Designing a minibinder for an archaeal Lrp/AsnC domain protein

The target is an Lrp/AsnC ligand binding domain-containing protein from Candidatus Woesearchaeota archaeon.

Target sequence: MARGEAYLLLDVEPGKERDILETVRDSDCVEDAYILFGVYDMIVKVKCRQADEIGECIKNIKHLEGVGSVKVLEVADVVV

Starting binder: GLIEKAKELAQKMYDYIKEISGGNEAVAEEIVAFIEMLIQEAINNGPSEFYALKNSEEFRSIFTEEQRKFLDEALEKFGDELEELLEEIENQ

Predicted structure:
């Protein structure tokens, strides 16, 4: 069963990294976030209380001012 | 500094993973993003957290077995530089 967990790889508008980092870290669905220094600008660990909340969580992050593309890496669950 | 060493190591690992994966840039980019996250976790919460997160079930479940092999090969290939970085983080 999916646990509503994912990692998001973000492109972020230059100069908005700290503002976006602070905003996502304040979100209830975000367990942690890190500014990166390679191809992607930020990685966000999402962990929702309910699996069906993950879509809204990701949507809200995508709509933050200064967030460009978002690549979703879903945490696979054990499926019988 | 510390961040500059982390960037240099991440770039070396990217190049190596791209090479051993047969030129797969997407796989190299994703794996290195996680290595960068592991380094940032070590900076924030101590060098032992690097391996704690790397060995977690959630981390292992993101990657295929082959991708995990690429990650492990890169960490082994640059093991001396990684340990030097983690020691420097501890002494910070």
């Amino acid at each position: 069963m999916a646990r509503g967990e994912a990692y998001l790889l973000l492109d972020v508008e230059p100069g908005k990294e700290r503002d976006i980092l602070e905003t996502v870290r304040d979100s209830d669905c975000v367990e942690d976030a890190y500014i990166l220094f390679g191809v992607y600008d930020m990685i966000v660990k999402v962990k929702c209380r309910q699996a069906d909340e993950i879509g809204e969580c990701i949507k809200n992050i995508k709509h933050l001012e200064g967030v460009g593309s978002v690549k979703v890496l879903e945490v696979a669950d054990v499926v019988v | 500094g510390l961040i500059e060493k982390a960037k240099e190591l991440a770039q070396k690992m990217y190049d190596y993973i791209k090479e051993i994966s047969g030129g797969n840039e997407a796989v190299a980019e994703e794996i290195v993003a996680f290595i960068e996250m592991l380094i940032q976790e070590a900076i924030n919460n101590g060098p032992s957290e690097f391996y704690a997160l790397k060995n977690s079930e959630e981390f292992r479940s993101i990657f295929t077995e082959e991708q995990r092999k690429f990650l492990d090969e890169a960490l082994e290939k640059f093991g001396d530089e990684l340990e030097e970085l983690l020691e420097e983080i501890e002494n910070q």

All the structures and binding outcomes here are computed predictions, not measurements.

What happens when the binder takes the mutations E29Q and E41P? Both sit in its second helix, where Glu29 rests against target Val39, and Glu41 packs against and hydrogen-bonds to target Tyr34, near target Asp32.

Result: Predicted affinity is far lower, so the starting design stays. Both new residues keep the packing, but the hydrogen bond is gone. Proline, which lacks a backbone NH, probably also disturbs the helix.

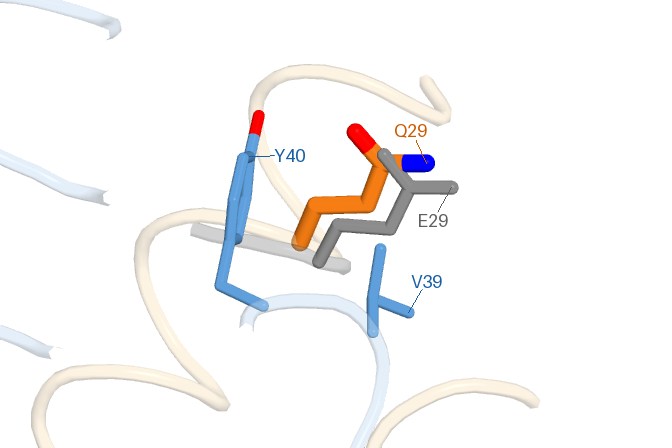
E29Q near target Val39 and Tyr40, with the old side chain in gray, the new one in orange and target residues in blue. Here and below, any dashes link polar atoms that lie close in one sampled model; the text follows the consensus of the predictions, so the two can differ.

How does E30H with E41G fare? Binder Glu30, also in helix 2, forms a salt bridge with target Lys71, and Glu41 again has target Tyr34 as its partner.

Result: A large predicted loss. The mutant cannot be placed reliably on the target, so its contacts are unknown. A mostly neutral histidine would replace the salt bridge poorly, and glycine removes a side chain while tending to loosen helices.

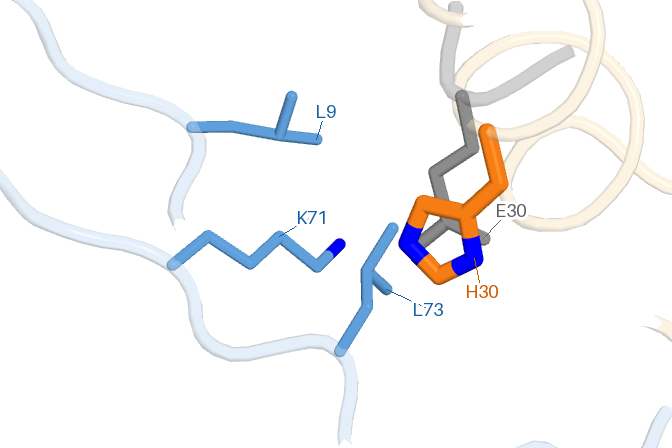
E30H with target Leu9, Lys71 and Leu73.

What about Q40M and R60E? Binder Gln40, in helix 2, touches target Tyr34 and hydrogen-bonds to the backbone of target Ile35. Binder Arg60, in helix 4, has no consistent target contact.

Result: This mutant is predicted to bind better, and both mutations carry forward. Met40 gives up the hydrogen bond but reaches target Phe37 as well as Tyr34. A flexible, nonpolar side chain plausibly suits these rings, though R60E may contribute without direct contact.

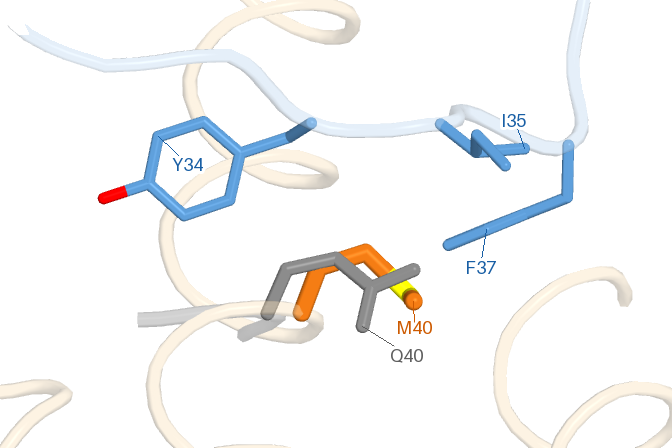
Q40M beside target Tyr34, Ile35 and Phe37.

What do E36R and E58D do? Binder Glu36, in helix 2, lies against target Leu36 and Phe37 and hydrogen-bonds to the backbone of target Phe37 and Gly38. Binder Glu58, in helix 4, forms a salt bridge with target Lys45.

Result: Predicted affinity is much lower than for the best design so far, and no dependable binding geometry emerges. Arginine's side chain cannot accept hydrogen bonds from backbone NH groups as glutamate can, and the shorter aspartate may struggle to reach the lysine.

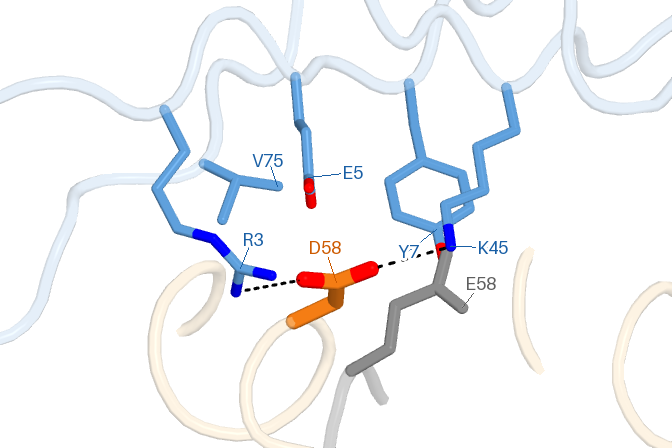
E58D among target Arg3, Glu5, Tyr7, Lys45 and Val75.

How does the binder respond to S56E and F70Y? Its Ser56 is in a loop and its Phe70 in helix 5, and neither touches the target consistently.

Result: A predicted gain makes this the best design so far. Binder Glu56 forms a salt bridge with target Lys45, despite the like charge of target Glu31 nearby, and binder Glu57 now pairs with target Arg3. These charge pairs are a likely explanation, although Tyr70, still without a partner, could act indirectly.

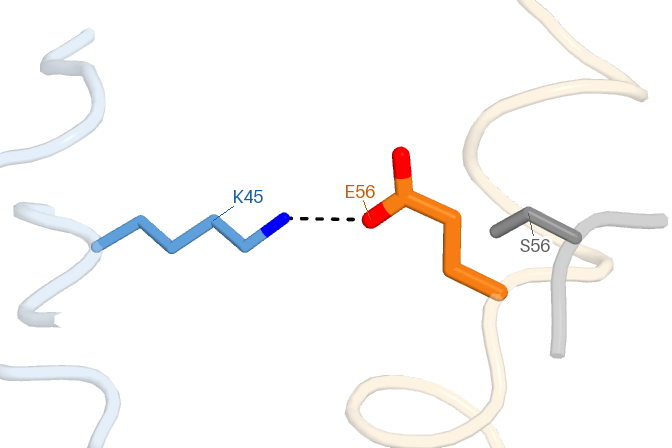
S56E next to target Lys45.

What comes of K7M with E41K? Binder Lys7, in helix 1, leans on target Phe37, while binder Glu41 hydrogen-bonds to target Tyr34 close to the negatively charged target Asp32.

Result: The mutant is predicted to bind worse. Both positions keep their packing, but Lys41 makes no hydrogen bond, binder Glu56 loses its salt bridge, and binder Phe34 parts from target Ile43. Removing the like-charge pairing at position 41 apparently does not make up for this.

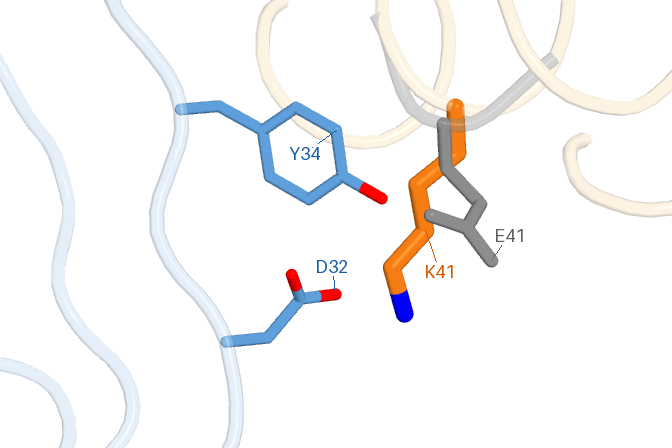
E41K with target Asp32 and Tyr34.

What if E41M is paired with I62V? Binder Glu41 engages target Tyr34, and binder Ile62, in helix 4, sits against target Tyr7 and Val75.

Result: Predicted affinity is lower. Met41 touches target Tyr34 without the hydrogen bond, Val62 keeps only target Tyr7, and the salt bridges from binder Glu56 and Glu57 disappear. The lost polar contacts may be responsible, but this mutant cannot separate the two mutations.

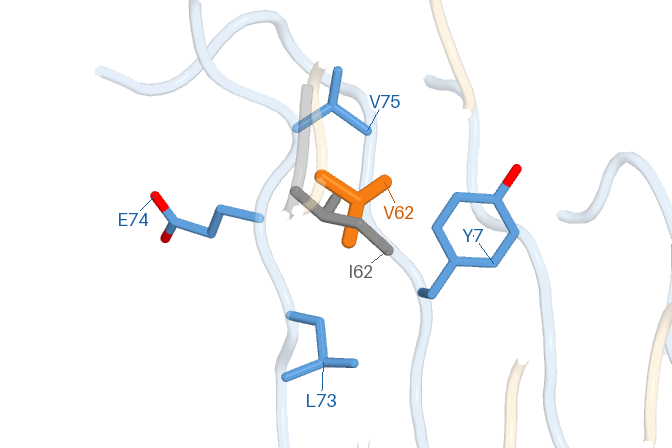
I62V near target Tyr7, Leu73, Glu74 and Val75.

How do two aromatic mutations, E30Y and L53F, play out? Binder Glu30 touches target Leu73 and pairs with target Lys71. Binder Leu53, in helix 3, only grazes target Tyr34.

Result: The predicted loss is large. Tyr30 adds contact with target Leu9 and hydrogen-bonds to Lys71, while Phe53 finds no lasting partner and binder Phe34 loses target Leu73. A neutral hydrogen bond may be a poor substitute for the salt bridge.

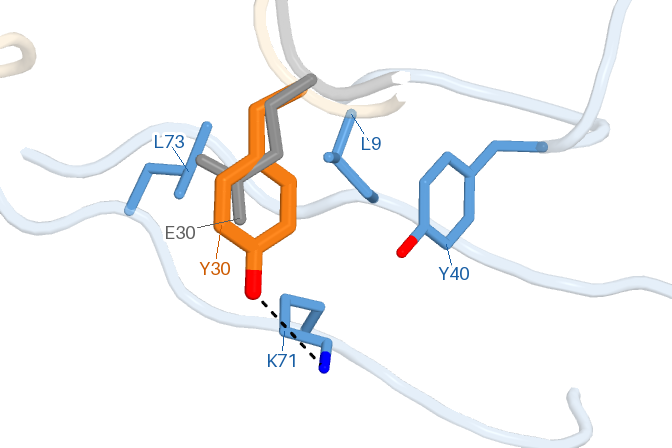
E30Y among target Leu9, Tyr40, Lys71 and Leu73.

What follows from E36S and M40F? Binder Glu36 holds the target backbone at Phe37 and Gly38, and binder Met40 rests against the same Phe37.

Result: This mutant is predicted to bind far worse, and its position on the target is uncertain. Serine is probably too short to reach the loop backbone, and a rigid ring may fit less easily than methionine.

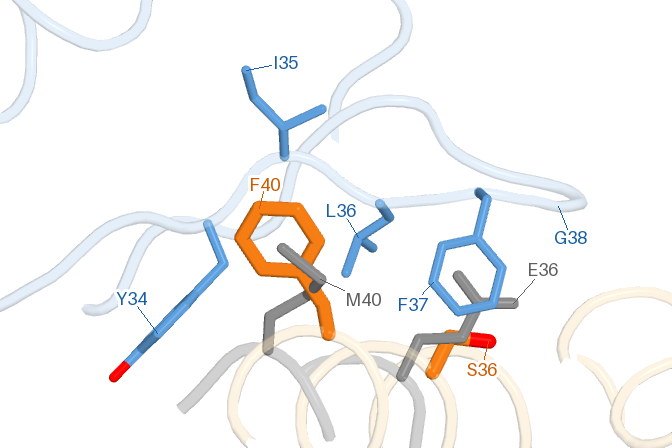
M40F and E36S along target Tyr34, Ile35, Leu36, Phe37 and Gly38.

What is the effect of E41Q with E56K? The first neutralizes the binder glutamate that hydrogen-bonds to target Tyr34, and the second reverses the charge facing target Lys45.

Result: A predicted loss. Gln41 preserves the hydrogen bond, but Lys56 makes no stable contact, and binder Glu57 loses its bridge to target Arg3. A positive charge near target Lys45 is a plausible cause, though E41Q may share in the cost.

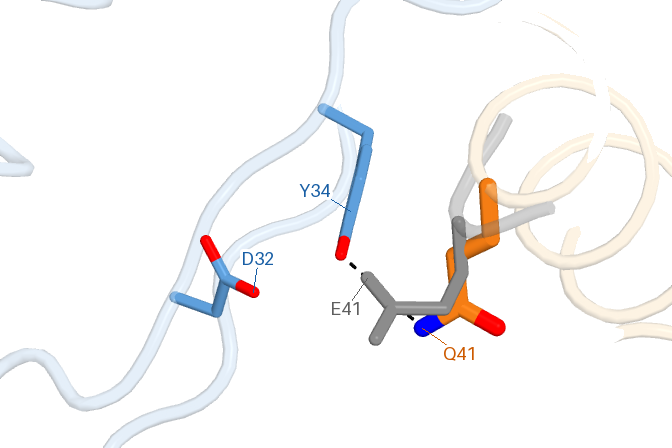
E41Q beside target Asp32 and Tyr34.

How about E29N with E41M? In the best design so far, Glu29 touches target Val39 and Glu41 hydrogen-bonds to target Tyr34.

Result: Predicted affinity is far lower. The packing survives at both positions, but the hydrogen bond and the salt bridges from binder Glu56 and Glu57 go. The earlier E41M mutant shows the same losses, suggesting that methionine here unsettles other polar contacts.

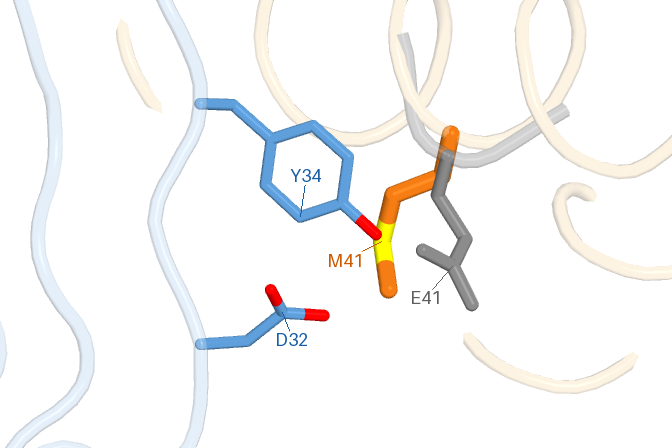
E41M with target Asp32 and Tyr34.

What happens with E36P and F59M? Binder Glu36 hydrogen-bonds to the target loop at Phe37 and Gly38, whereas binder Phe59, in helix 4, just brushes target Tyr7.

Result: A large predicted loss, with no trustworthy model of the complex. Proline cannot reproduce glutamate's side-chain hydrogen bonds and may distort helix 2, making it the likelier cause.

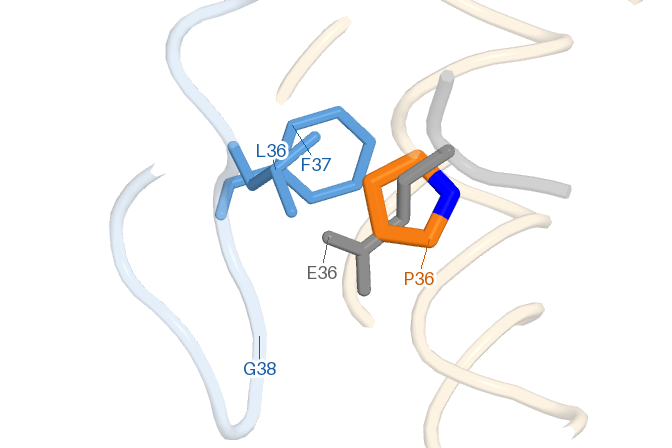
E36P at target Leu36, Phe37 and Gly38.

What does shortening two side chains with E29D and I62V do? Binder Glu29 contacts target Val39, and binder Ile62 contacts target Tyr7 and Val75.

Result: Predicted affinity is higher, and both mutations are kept. Asp29 still touches target Val39, Val62 lies against target Tyr7 and Leu73, and binder Ser61 gains a backbone-to-backbone hydrogen bond with target Ala76. Valine may let helix 4 settle differently, but that would depend on context, since the bond does not appear when I62V accompanies E41M.

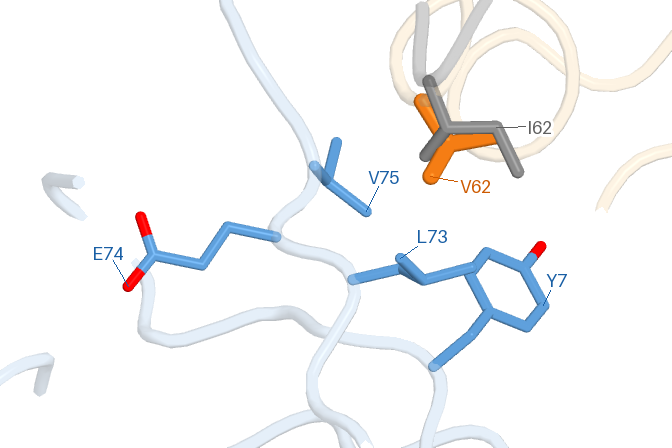
I62V with target Tyr7, Leu73, Glu74 and Val75.

How does E30Y fare alongside E58F? Binder Glu30 pairs with target Lys71, and binder Glu58 now bridges to target Lys45 and Lys47, close to target Glu5.

Result: The mutant is predicted to bind much worse. Tyr30 touches target Leu9 and Leu73, and Phe58 spreads over target Glu5, Ala6, Tyr7 and Val75. Both positions lose their salt bridges, and the new packing seemingly cannot replace them.

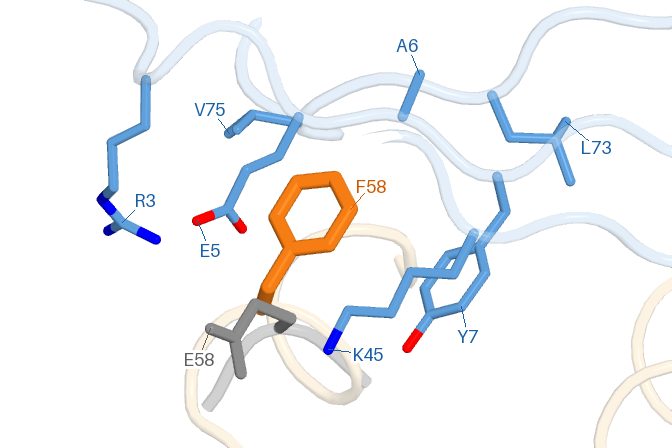
E58F with nearby target residues, including Glu5, Tyr7, Lys45 and Val75.

What about E36Q with V62F? Binder Glu36 bonds to the backbone of target Phe37 and Gly38, and binder Val62 meets target Tyr7 and Leu73.

Result: Predicted affinity falls sharply. Gln36 keeps the hydrogen bonds, though a neutral amide may make them weaker. Phe62 keeps target Tyr7 and reaches target Glu5, Ala6, Lys45, Glu74 and Val75, while binder Glu56 loses its bridge to that lysine. The ring may be crowding the charged patch.

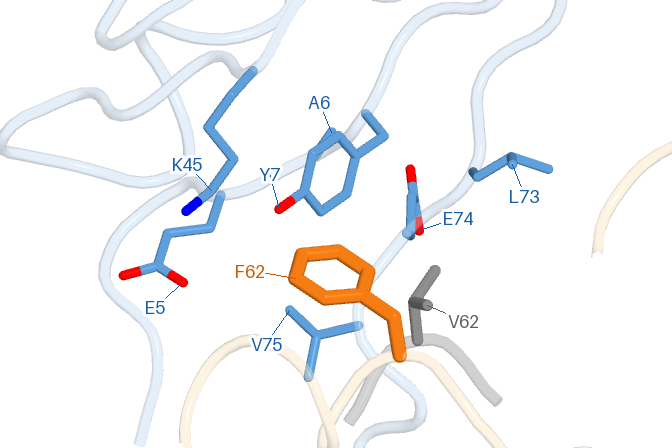
V62F amid target residues including Glu5, Tyr7, Lys45, Leu73 and Val75.

What comes of F34A and S61G? Binder Phe34, in helix 2, nestles against target Tyr7, Ile43 and Leu73. Binder Ser61, in helix 4, bonds through its backbone to target Ala76.

Result: A predicted loss. Gly61 keeps the backbone bond, but Ala34 has no steady hold on the target, which probably leaves the hydrophobic patch underfilled. Binder Phe59 now touches target Tyr7, while binder Glu41 loses its hydrogen bond and Glu56 its salt bridge.

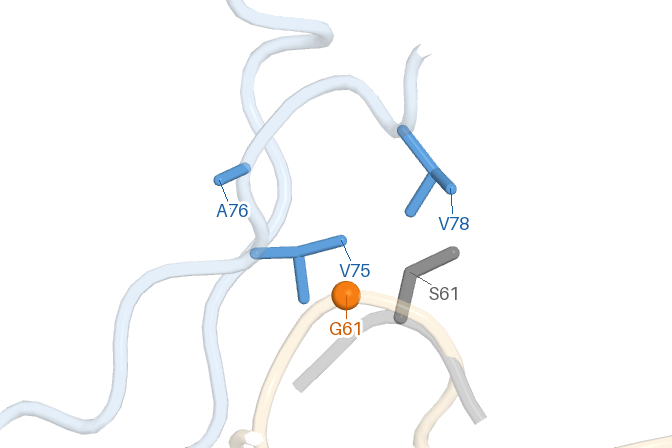
S61G near target Val75, Ala76 and Val78.

What if E30Y comes with F63Y? Binder Glu30 has its salt bridge to target Lys71, and binder Phe63 sits in a loop with no regular target contact.

Result: This mutant is predicted to bind far worse. Tyr30 hydrogen-bonds to the lysine, Tyr63 gains no partner, and binder Ser61 loses its bond to target Ala76. Every mutant that replaces Glu30 shows a large predicted loss, which suggests that its charge matters, although none changes it alone.

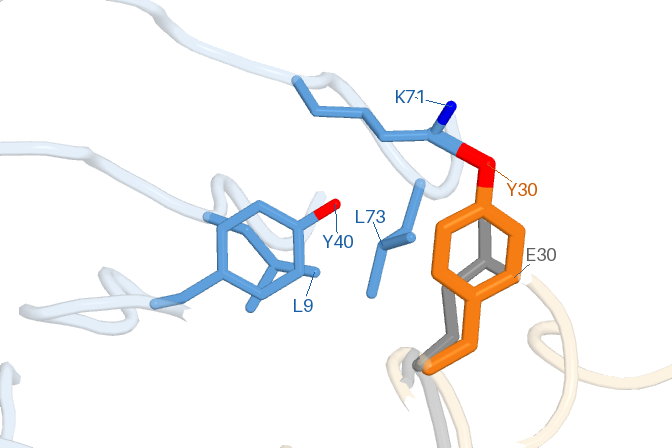
E30Y beside target Leu9, Tyr40, Lys71 and Leu73.

How do N24D and D29E affect the design? Binder Asn24 is a loop residue without a consistent target partner, and D29E restores the original residue against target Val39.

Result: Predicted affinity is about the same, and the best design so far stays. Asp24 gains no contact, and Glu29 still touches the valine. Either acid seems acceptable at position 29, hinting that I62V matters more in the pairing with E29D.

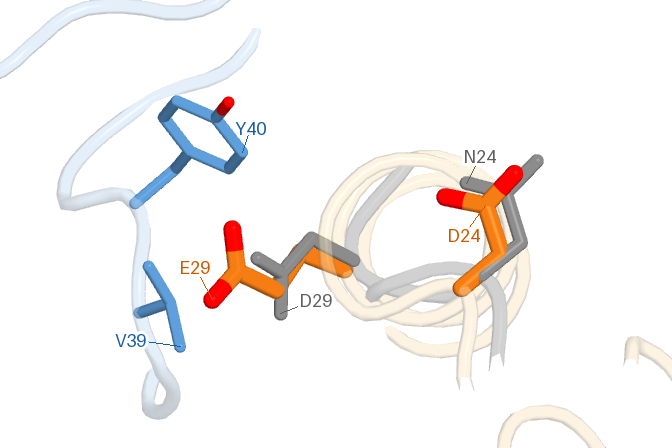
D29E and N24D, shown with target Val39 and Tyr40.

What do E56I and S61G do together? Binder Glu56 pairs with target Lys45, and binder Ser61 shares a backbone hydrogen bond with target Ala76.

Result: Predicted affinity is much lower. Gly61 retains the bond, but Ile56 has no stable contact. The missing salt bridge is a likely cause, and glycine may add to the cost by loosening helix 4.

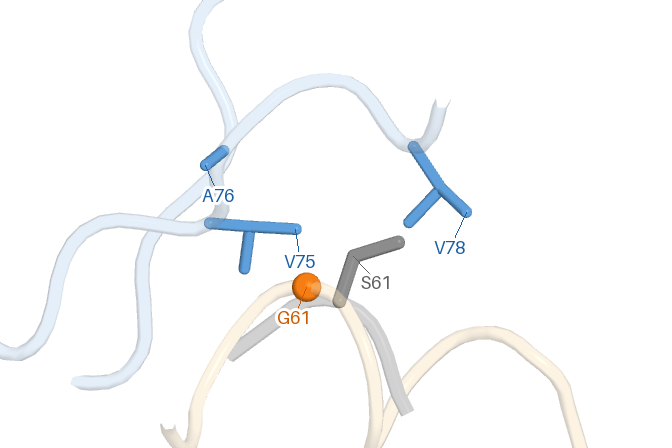
S61G with target Val75, Ala76 and Val78.

The best design overall is the E29D and I62V mutant, which also carries Q40M, R60E, S56E and F70Y. It is predicted to bind far better than the starting design, and its interface is modelled with confidence.

Final binder: GLIEKAKELAQKMYDYIKEISGGNEAVADEIVAFIEMLIMEAINNGPSEFYALKNEEEFESVFTEEQRKYLDEALEKFGDELEELLEEIENQ

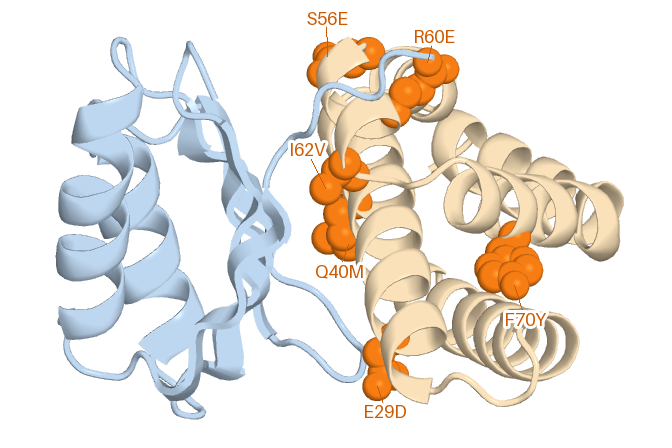
The final complex, with the target in pale blue, the binder in pale orange and side chains that differ from the start as orange spheres.

For this target, the predictions favor a helix that lays nonpolar side chains across the strands and the adjoining loop. Binder Phe34 supplies a large hydrophobic group for target Tyr7, Ile43 and Leu73, and a flexible Met40 meets target Tyr34 and Phe37. Binder Ala33 and Met37 also cover the strands, and binder Ala6 and Lys7 flank target Phe37, though their importance is largely untested. At binder position 62, a compact side chain such as valine is favored.

Around this core, the predictions favor glutamates on the binder: Glu30 for target Lys71, Glu56 for target Lys45, and Glu58 for target Lys45 and Lys47. They also favor Glu36 for hydrogen bonds to the backbone of target Phe37 and Gly38, and Glu41 for a hydrogen bond to target Tyr34. Binder Ser61 adds a backbone link to target Ala76, and position 29 appears to accept either acid.

Because the mutations come in pairs, these preferences are inferences. The predictions weigh against trading salt bridges for aromatic packing, neutralizing or reversing those glutamates, shrinking binder Phe34, placing a bulky ring at binder position 62, and putting proline or glycine into the helices that meet the target.